# Mutating a nanobody against an antibiotic biosynthesis monooxygenase

The target, an antibiotic biosynthesis monooxygenase from an Anaerolineales bacterium: MKNKHGGNVSATTIKRIGTMTAQPDKGDELAAFAREIIMPALQMAEGCLSCELLRSQSDPNTIMIIEHWTSEAHHQASVKHIRPEDIQRVMGLLAGAPAGDYYHSLTLFQADHAE

The starting nanobody, numbered sequentially along its chain: DVQLVESGGGSVQAGGSLRLSCAASGRTSGIVIMAWFRQAPGKEREFVVAILLRNGAASYADSVKGRFTISVDNAKDTVYLQMNSLKPEDTAVYYCAAFTRDKDTGELKAYWGLGTQVTVSS

The two are predicted to dock like this:
């Protein structure tokens, strides 16, 4: 239920950047979980404006998700689209606790012919 | 809003057994998962076991399968971890965790106990 975006959209929206690291030899399984379970849940979630799943080139056991939300509350609520059984399963894949924070955009540059 | 108190840690020789307890108090009705994690010195905190409270289904880390068993009191405010055939590699601080889901917003929150030390000597 929103609304026409004027010029000041980045001041009212938020980026979430989260990182997860798999146990040794579980990096492919974690990446598949993120692709098959997490990304569809974010795509279904109210307030998700964009989302990109990344895998670290230097440490293939680490993934990162860069998300753009209408609010922090929308991001926090998005987990309702992930079943408790799947939350339990991902816990068994991780080497440590997931990390993440919220960011306001300060500057964005896009080239005229970006692919 | 949820407090967790672990107990039952201690020292034991390899091959021995210990039973850990975790008592939950406060706003416990929202808890969907109870779990045990552990952390050895210089290492990341790692998953040991989790149990879904709605149906009792448990999922174990490969390193403890067949040796550790999680169970829940009938009141569902206390979980236990029976640890058999203990190895020196099991030495760690063991943390109880409770995961709550807000009924209205869907938000997932984790609550952690202060941990209990388990030491397994050879």
């Amino acid at each position: 239920m929103k609304n026409k975006h004027g010029g000041n959209v980045s001041a009212t929206t938020i980026k979430r950047i989260g990182t997860m690291t798999a146990q040794p030899d579980k990096g492919d399984e974690l990446a598949a979980f993120a692709r098959e379970i997490i990304m569809p849940a974010l795509q279904m979630a109210e307030g998700c404006l964009s989302c990109e799943l990344l895998r670290s080139q230097s440490d293939p056991n680490t993934i990162m998700i860069i998300e753009h939300w209408t609010s922090e509350a929308h991001h926090q609520a998005s987990v309702k689209h992930i079943r408790p059984e799947d939350i339990q399963r991902v816990m068994g894949l991780l080497a440590g606790a997931p990390a993440g924070d919220y960011y306001h955009s300060l500057t964005l540059f896009q080239a005229d012919h970006a692919e | 809003d949820v407090q967790l108190v672990e107990s039952g840690g201690g020292s034991v020789q390899a091959g021995g057994s210990l039973r850990l307890s975790c008592a939950a108090s406060g706003r416990t009705s929202g808890i969907v998962i109870m779990a045990w994690f552990r952390q050895a010195p210089g290492k990341e905190r790692e998953f040991v076991v989790a149990i879904l409270l709605r149906n009792g289904a448990a999922s174990y880390a490969d390193s403890v399968k067949g040796r550790f068993t999680i169970s829940v009191d009938n009141a569902k405010d206390t979980v236990y971890l029976q640890m058999n055939s203990l190895k020196p590699e099991d030495t760690a601080v063991y943390y109880c965790a409770a995961f709550t889901r807000d009924k209205d917003t869907g938000e997932l929150k984790a609550y952690w106990g202060l941990g209990t030390q388990v030491t397994v000597s050879s």

All structures and binding effects described here were predicted, not measured.

## Step 1: serine in place of Ala57, tryptophan in place of Ala110

The nanobody's Ala57, in CDR2, hydrogen-bonded through its backbone to the target's Gln88, while Ala110 in CDR3 had no stable partner. Together, the mutations were expected to reduce affinity. The variant could not be placed reliably on the target, leaving the cause unclear, and the starting nanobody remained the working design.

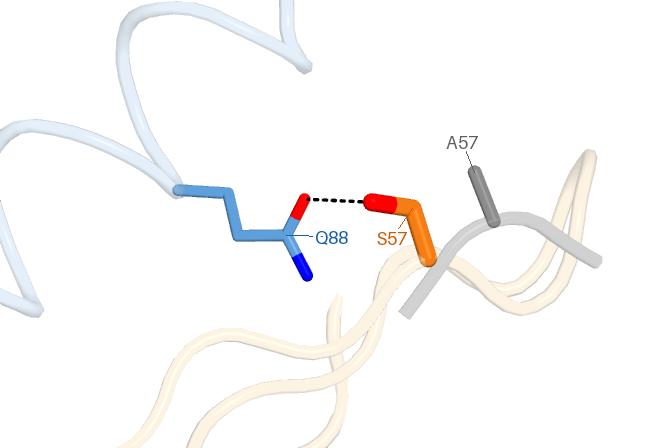
Serine in place of Ala57 near Gln88, with old side chains gray, new ones orange and target residues blue. These views use one predicted model apiece and draw its polar contacts as dashes; the text follows the consensus of the predictions, so the two can differ.

## Step 2: valine in place of Phe99, tryptophan in place of Ala110

Phe99 in CDR3 rested against the target's Met91; Ala110 was still unengaged. By the model, this variant was far more likely to bind, and it became the working design. Val99 kept the Met91 contact, and Trp110 spread across the target's Met91, Leu94, Gly96, Ala97 and Pro98. Covering that nonpolar patch probably helped, although step 1 showed that tryptophan was no guarantee. The smaller valine may have made room for it.

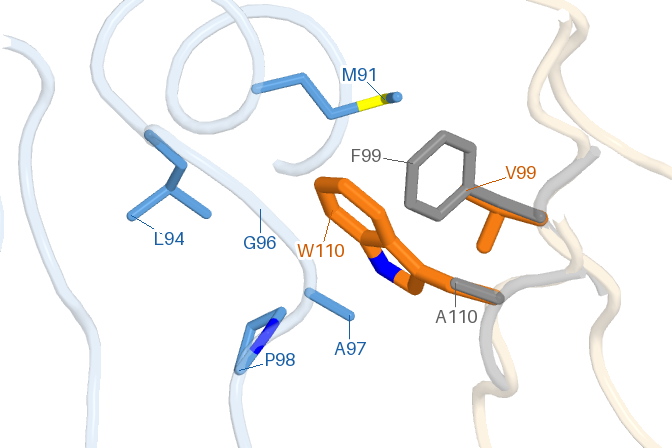
Valine at 99 and tryptophan at 110 by target Met91, Leu94 and Gly96 to Pro98, with the old binder laid onto the new pose.

## Step 3: serine in place of Asp104, proline in place of Gly106

In CDR3, Asp104 now made a backbone hydrogen bond to the target's Lys80, and Gly106 grazed Val79 and Lys80. The variant was less likely to bind, by the model, and was dropped. Ser104 lost the bond and Pro106 only skimmed the surface, perhaps stiffening the loop without adding useful packing.

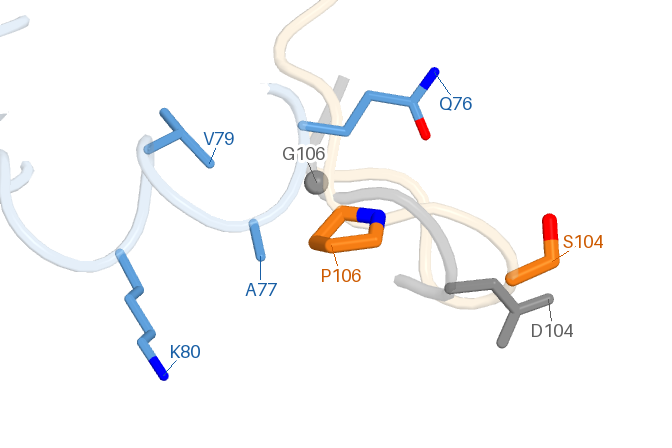
Serine at 104 and proline at 106 near target Gln76, Ala77, Val79 and Lys80.

## Step 4: glycine in place of Arg101, arginine in place of Gly106

Arg101 in CDR3 hydrogen-bonded to the target backbone at Val79, Lys80 and Ile82; Gly106 lay at the edge of that site. A large reduction in affinity was expected, so neither mutation stayed. Gly101 could not supply those bonds, and Arg106 put positive charge near the target's Lys80. Both plausibly hurt.

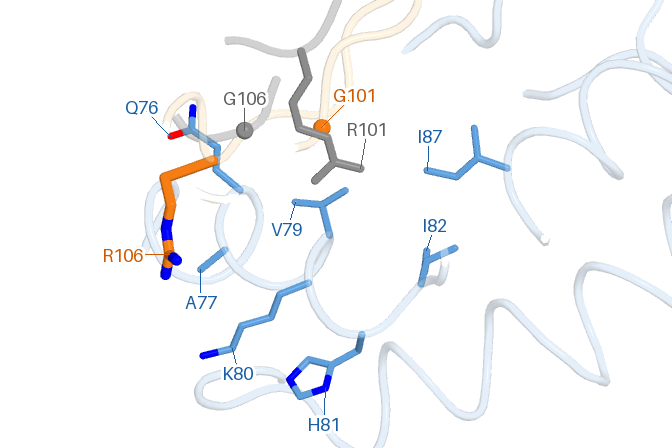
Glycine at 101 and arginine at 106 beside target Val79 to Ile82.

## Step 5: valine in place of Ile33, alanine in place of Lys103

Ile33 in CDR1 nestled against the target's Ile87, Gln88 and Met91, and Lys103 in CDR3 brushed its Lys80. These mutations were expected to enhance affinity, and both joined the working design. Val33 kept the same partners, while Ala103 had no lasting contact. Elsewhere, Val99 reached the target's Ile87 and framework Phe47 gained a backbone hydrogen bond to Gln23, though Asp104 lost its bond. A snugger fit or relief of lysine-lysine repulsion could explain the gain.

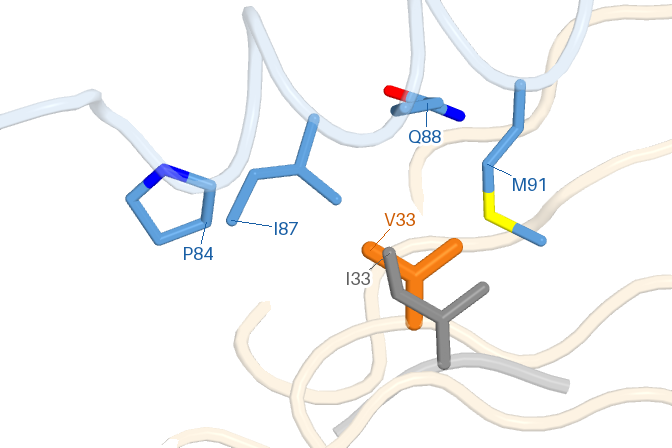
Valine in place of Ile33 among target Pro84, Ile87, Gln88 and Met91.

## Step 6: phenylalanine in place of both Leu52 and Arg54

In CDR2, Leu52 lay against the target's Pro84, Glu85 and Gln88, and Arg54 formed a salt bridge with Glu85. The model made this variant far less likely to bind, and it was discarded. No dependable complex emerged. Phenylalanine cannot form a salt bridge, and the rings may have crowded the target helix.

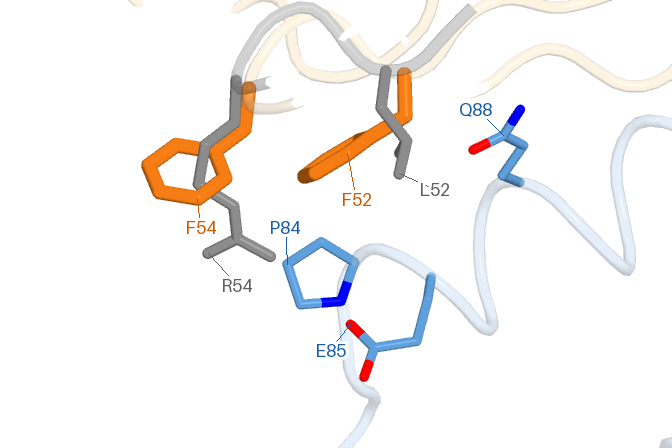
Phenylalanines at 52 and 54 with target Pro84, Glu85 and Gln88.

## Step 7: leucine in place of Val99, histidine in place of Arg101

Val99 touched the target's Ile87 and Met91, while Arg101 held the backbone around Lys80. The pair was expected to reduce affinity sharply and was set aside. The binding pose was uncertain, but histidine probably lacked arginine's reach, and leucine's extra bulk may have contributed.

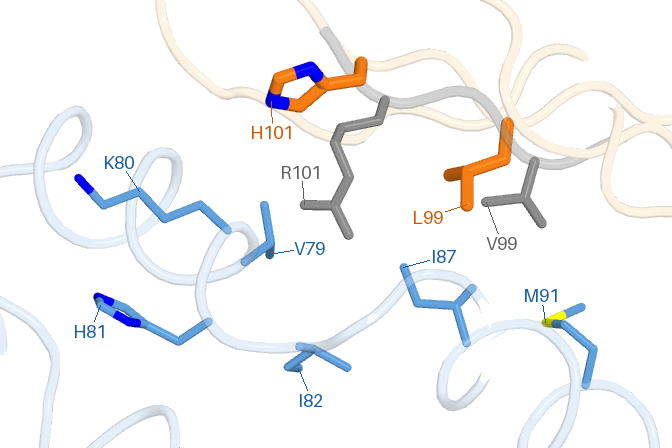
Leucine at 99 and histidine at 101 with target Val79 to Ile82, Ile87 and Met91.

## Step 8: arginine in place of Ile51, glutamate in place of Arg101

Ile51 in CDR2 scarcely met the target's Gln88, whereas Arg101 was closely engaged with the target backbone. Binding became far less likely, by the model, and the working design stood. Arg51 stayed peripheral, and Glu101 merely grazed the target's Lys80. A carboxylate cannot donate hydrogen bonds to backbone carbonyls, which probably outweighed any attraction to that lysine.

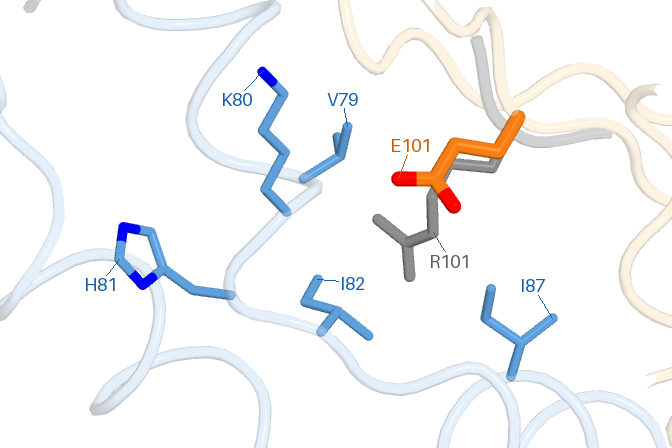
Glutamate in place of Arg101 near target Val79 to Ile82 and Ile87.

## Step 9: aspartate in place of Arg54, phenylalanine in place of Leu108

Arg54 paired with the target's Glu85, and Leu108 in CDR3 leaned on its Val79 and Ile87. Affinity was expected to fall, so the mutations were not kept. Phe108 added contact with the target's Ile82, but Asp54 faced Glu85 with a like charge. Turning attraction into repulsion likely cost more than the ring could recover.

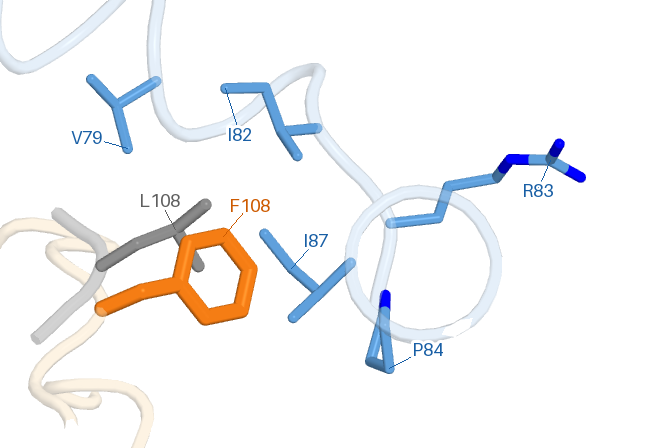
Phenylalanine in place of Leu108 near target Val79, Ile82, Pro84 and Ile87.

## Step 10: serine in place of Arg54, leucine in place of Trp110

Arg54 supplied the salt bridge to the target's Glu85, and Trp110 covered the patch from Met91 to Pro98. By the model, the variant was much less likely to bind, and it was abandoned. Ser54 found no regular partner, and Leu110 reached only the target's Ala97. Leucine seemed too small for the patch, though the missing bridge may share the blame.

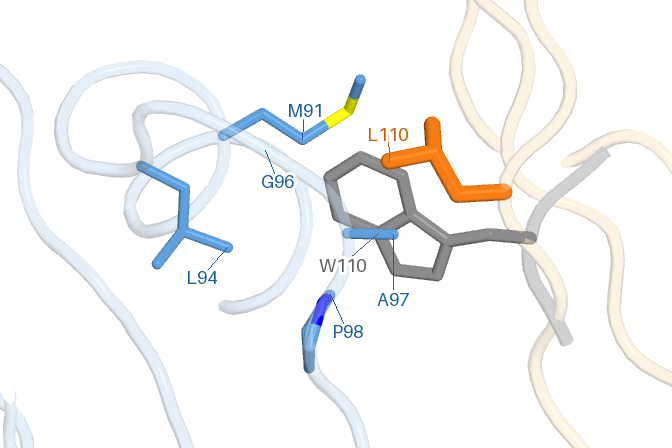
Leucine in place of Trp110 by target Met91, Leu94 and Gly96 to Pro98.

## Step 11: proline in place of Val32, isoleucine in place of Leu52

Val32 in CDR1 lightly touched the target's Ile87; Leu52 sat on Pro84, Glu85 and Gln88. Expected affinity was essentially unchanged, as was the working design. Pro32 settled against the target's Pro84 and Ile87, and Ile52 kept leucine's partners. Hydrogen bonds lost by Phe47 and Arg101 may have offset the added packing.

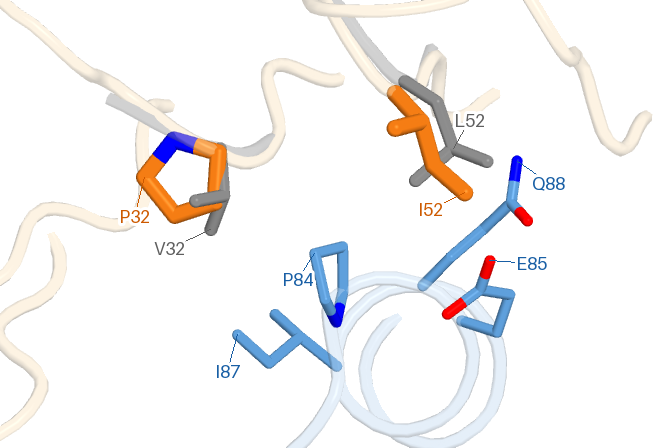
Proline at 32 and isoleucine at 52 against target Pro84, Glu85, Ile87 and Gln88.

## Step 12: methionine in place of Leu52, aspartate in place of Ser59

Both CDR2 residues met the target's Gln88, Leu52 firmly and Ser59 only faintly. The mutations were expected to reduce affinity and went no further. Met52 preserved leucine's contacts and Asp59 pressed against Gln88, so the local contacts did not explain the decline.

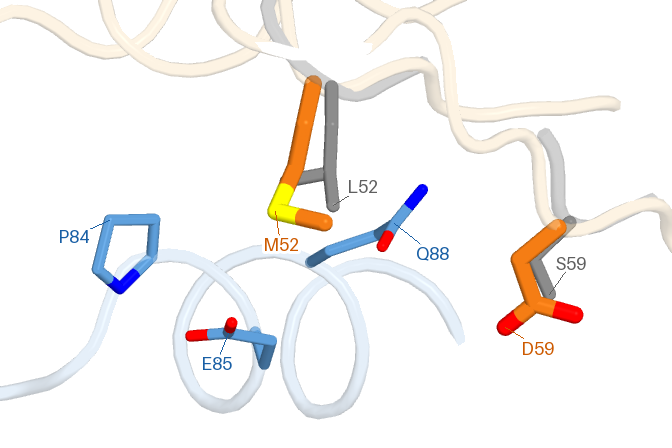
Methionine at 52 and aspartate at 59 with target Pro84, Glu85 and Gln88.

## Step 13: tryptophan in place of Val33, aspartate in place of Arg101

Val33 fitted against the target's Ile87, Gln88 and Met91, and Arg101 bonded to its backbone. This variant was far less likely to bind, by the model, and was rejected. Its position on the target was unresolved. Tryptophan may have overfilled a tight site, and aspartate could not donate arginine's hydrogen bonds.

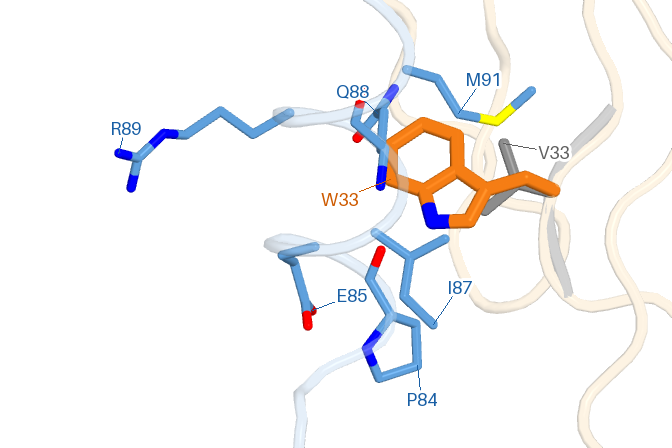
Tryptophan in place of Val33 near target Ile87, Gln88 and Met91, with the variant laid onto the earlier pose.

## Step 14: threonine in place of Ala50, isoleucine in place of Leu108

Ala50 in CDR2 made a backbone hydrogen bond to the target's Gln88, and Leu108 contacted Val79 and Ile87. The model found binding about as likely as before, so the working design was retained. Thr50 bonded to Gln88 and packed against it and Met91, while Ile108 kept leucine's partners. Val33, Phe47 and Leu52 each lost some packing, suggesting that contacts were merely redistributed.

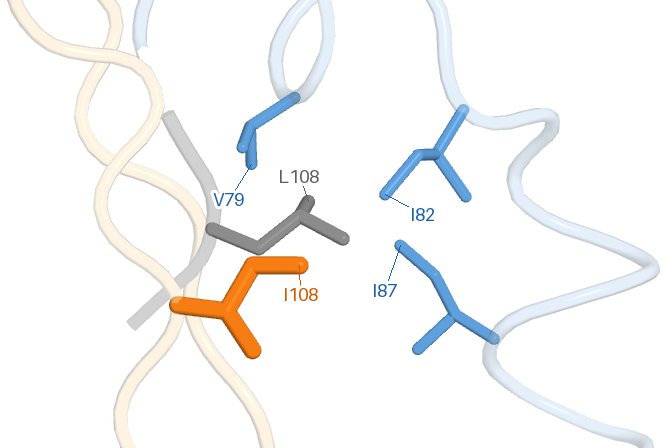
Isoleucine in place of Leu108 beside target Val79, Ile82 and Ile87.

## Step 15: phenylalanine in place of Leu52, tyrosine in place of Leu108

Leu52 rested on the target's Pro84, Glu85 and Gln88, and Leu108 on its Val79 and Ile87. A steep drop in affinity was expected, and neither mutation was adopted. As in step 6, a variant carrying Phe52 had no trustworthy pose. That hinted at a poor fit for the ring, although Tyr108 could also have interfered.

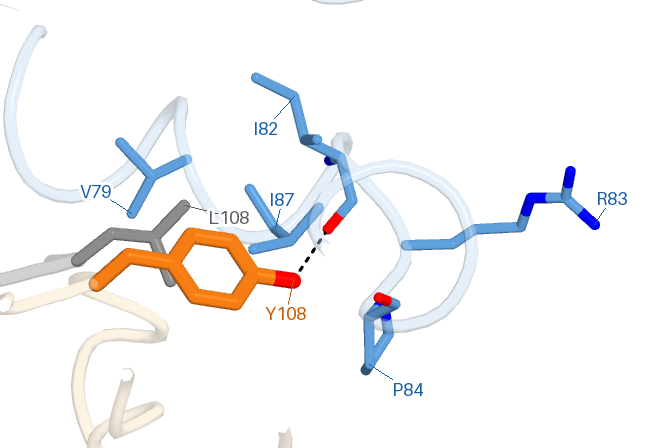
Tyrosine in place of Leu108 with target Val79, Ile82, Pro84 and Ile87.

## Step 16: proline in place of Leu52, alanine in place of Val99

Leu52 spanned the target's Pro84, Glu85 and Gln88, while Val99 bridged Ile87 and Met91. By the model, binding was less likely, and the pair was dropped. Pro52 no longer reached Glu85, nor Ala99 Ile87. The smaller side chains probably gave up more than new hydrogen bonds elsewhere in CDR2 returned.

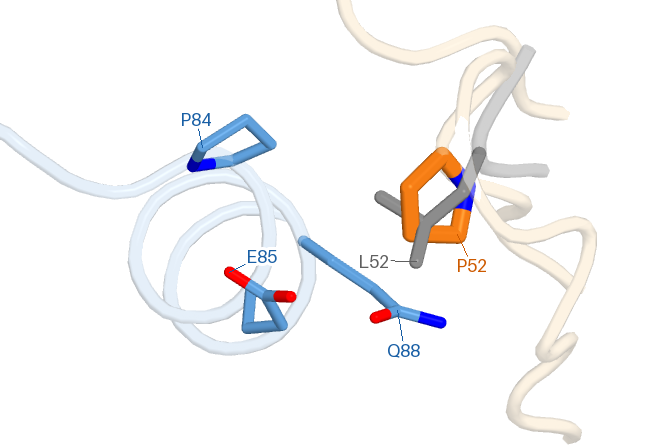
Proline in place of Leu52 near target Pro84, Glu85 and Gln88.

## Step 17: serine in place of Arg54, alanine in place of Trp110

Arg54 engaged the target's Glu85, and Trp110 its nonpolar patch. The mutations were expected to reduce affinity greatly and were not carried forward. Neither new residue held a stable contact. This echoed step 10, but both variants carried Ser54, so tryptophan's own share could not be isolated.

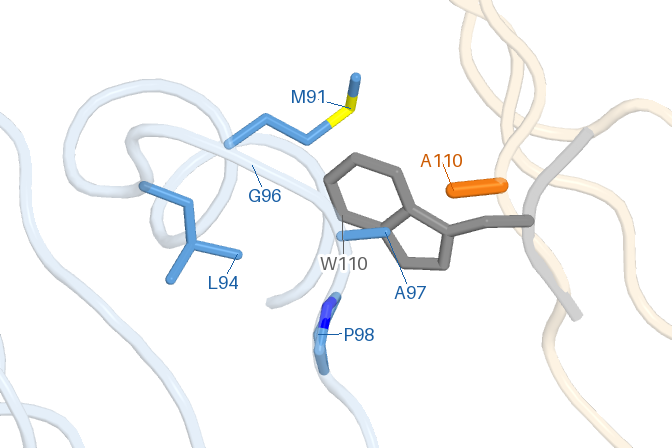
Alanine in place of Trp110 by target Met91, Leu94 and Gly96 to Pro98.

## The resulting design

The best design came from step 5 and carried Val33, Val99, Ala103 and Trp110. Its interface was confidently modelled, and it was predicted to be far more likely to bind than the starting nanobody.

Its sequence: DVQLVESGGGSVQAGGSLRLSCAASGRTSGIVVMAWFRQAPGKEREFVVAILLRNGAASYADSVKGRFTISVDNAKDTVYLQMNSLKPEDTAVYYCAAVTRDADTGELKWYWGLGTQVTVSS

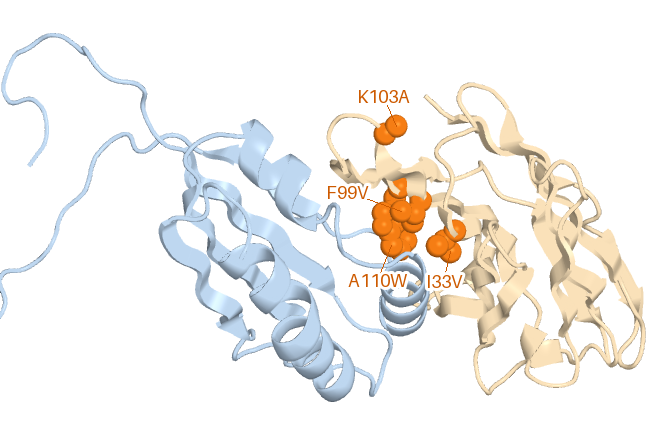
The whole final complex, with the target pale blue, the nanobody pale orange and side chains that differ from the start as orange spheres.

## What this target wants from a binder

The predictions favored a broad aromatic side chain at nanobody position 110, covering the target's Met91, Leu94 and Gly96 to Pro98, along with compact valines at 33 and 99 against Ile87 and Met91. They favored arginine at 101 for the target backbone at Val79, Lys80 and Ile82, and arginine at 54 for Glu85. Leucine or isoleucine suited nanobody positions 52 and 108, while Phe47, Ala50 and Ala57 supplied backbone hydrogen bonds to the target's Gln23 and Gln88.

The predictions argued against replacing either arginine, shrinking Trp110, putting large rings at 33 or 52, and placing like charges near the target's Lys80 or Glu85. Since mutations came in pairs, each of these preferences remains an inference.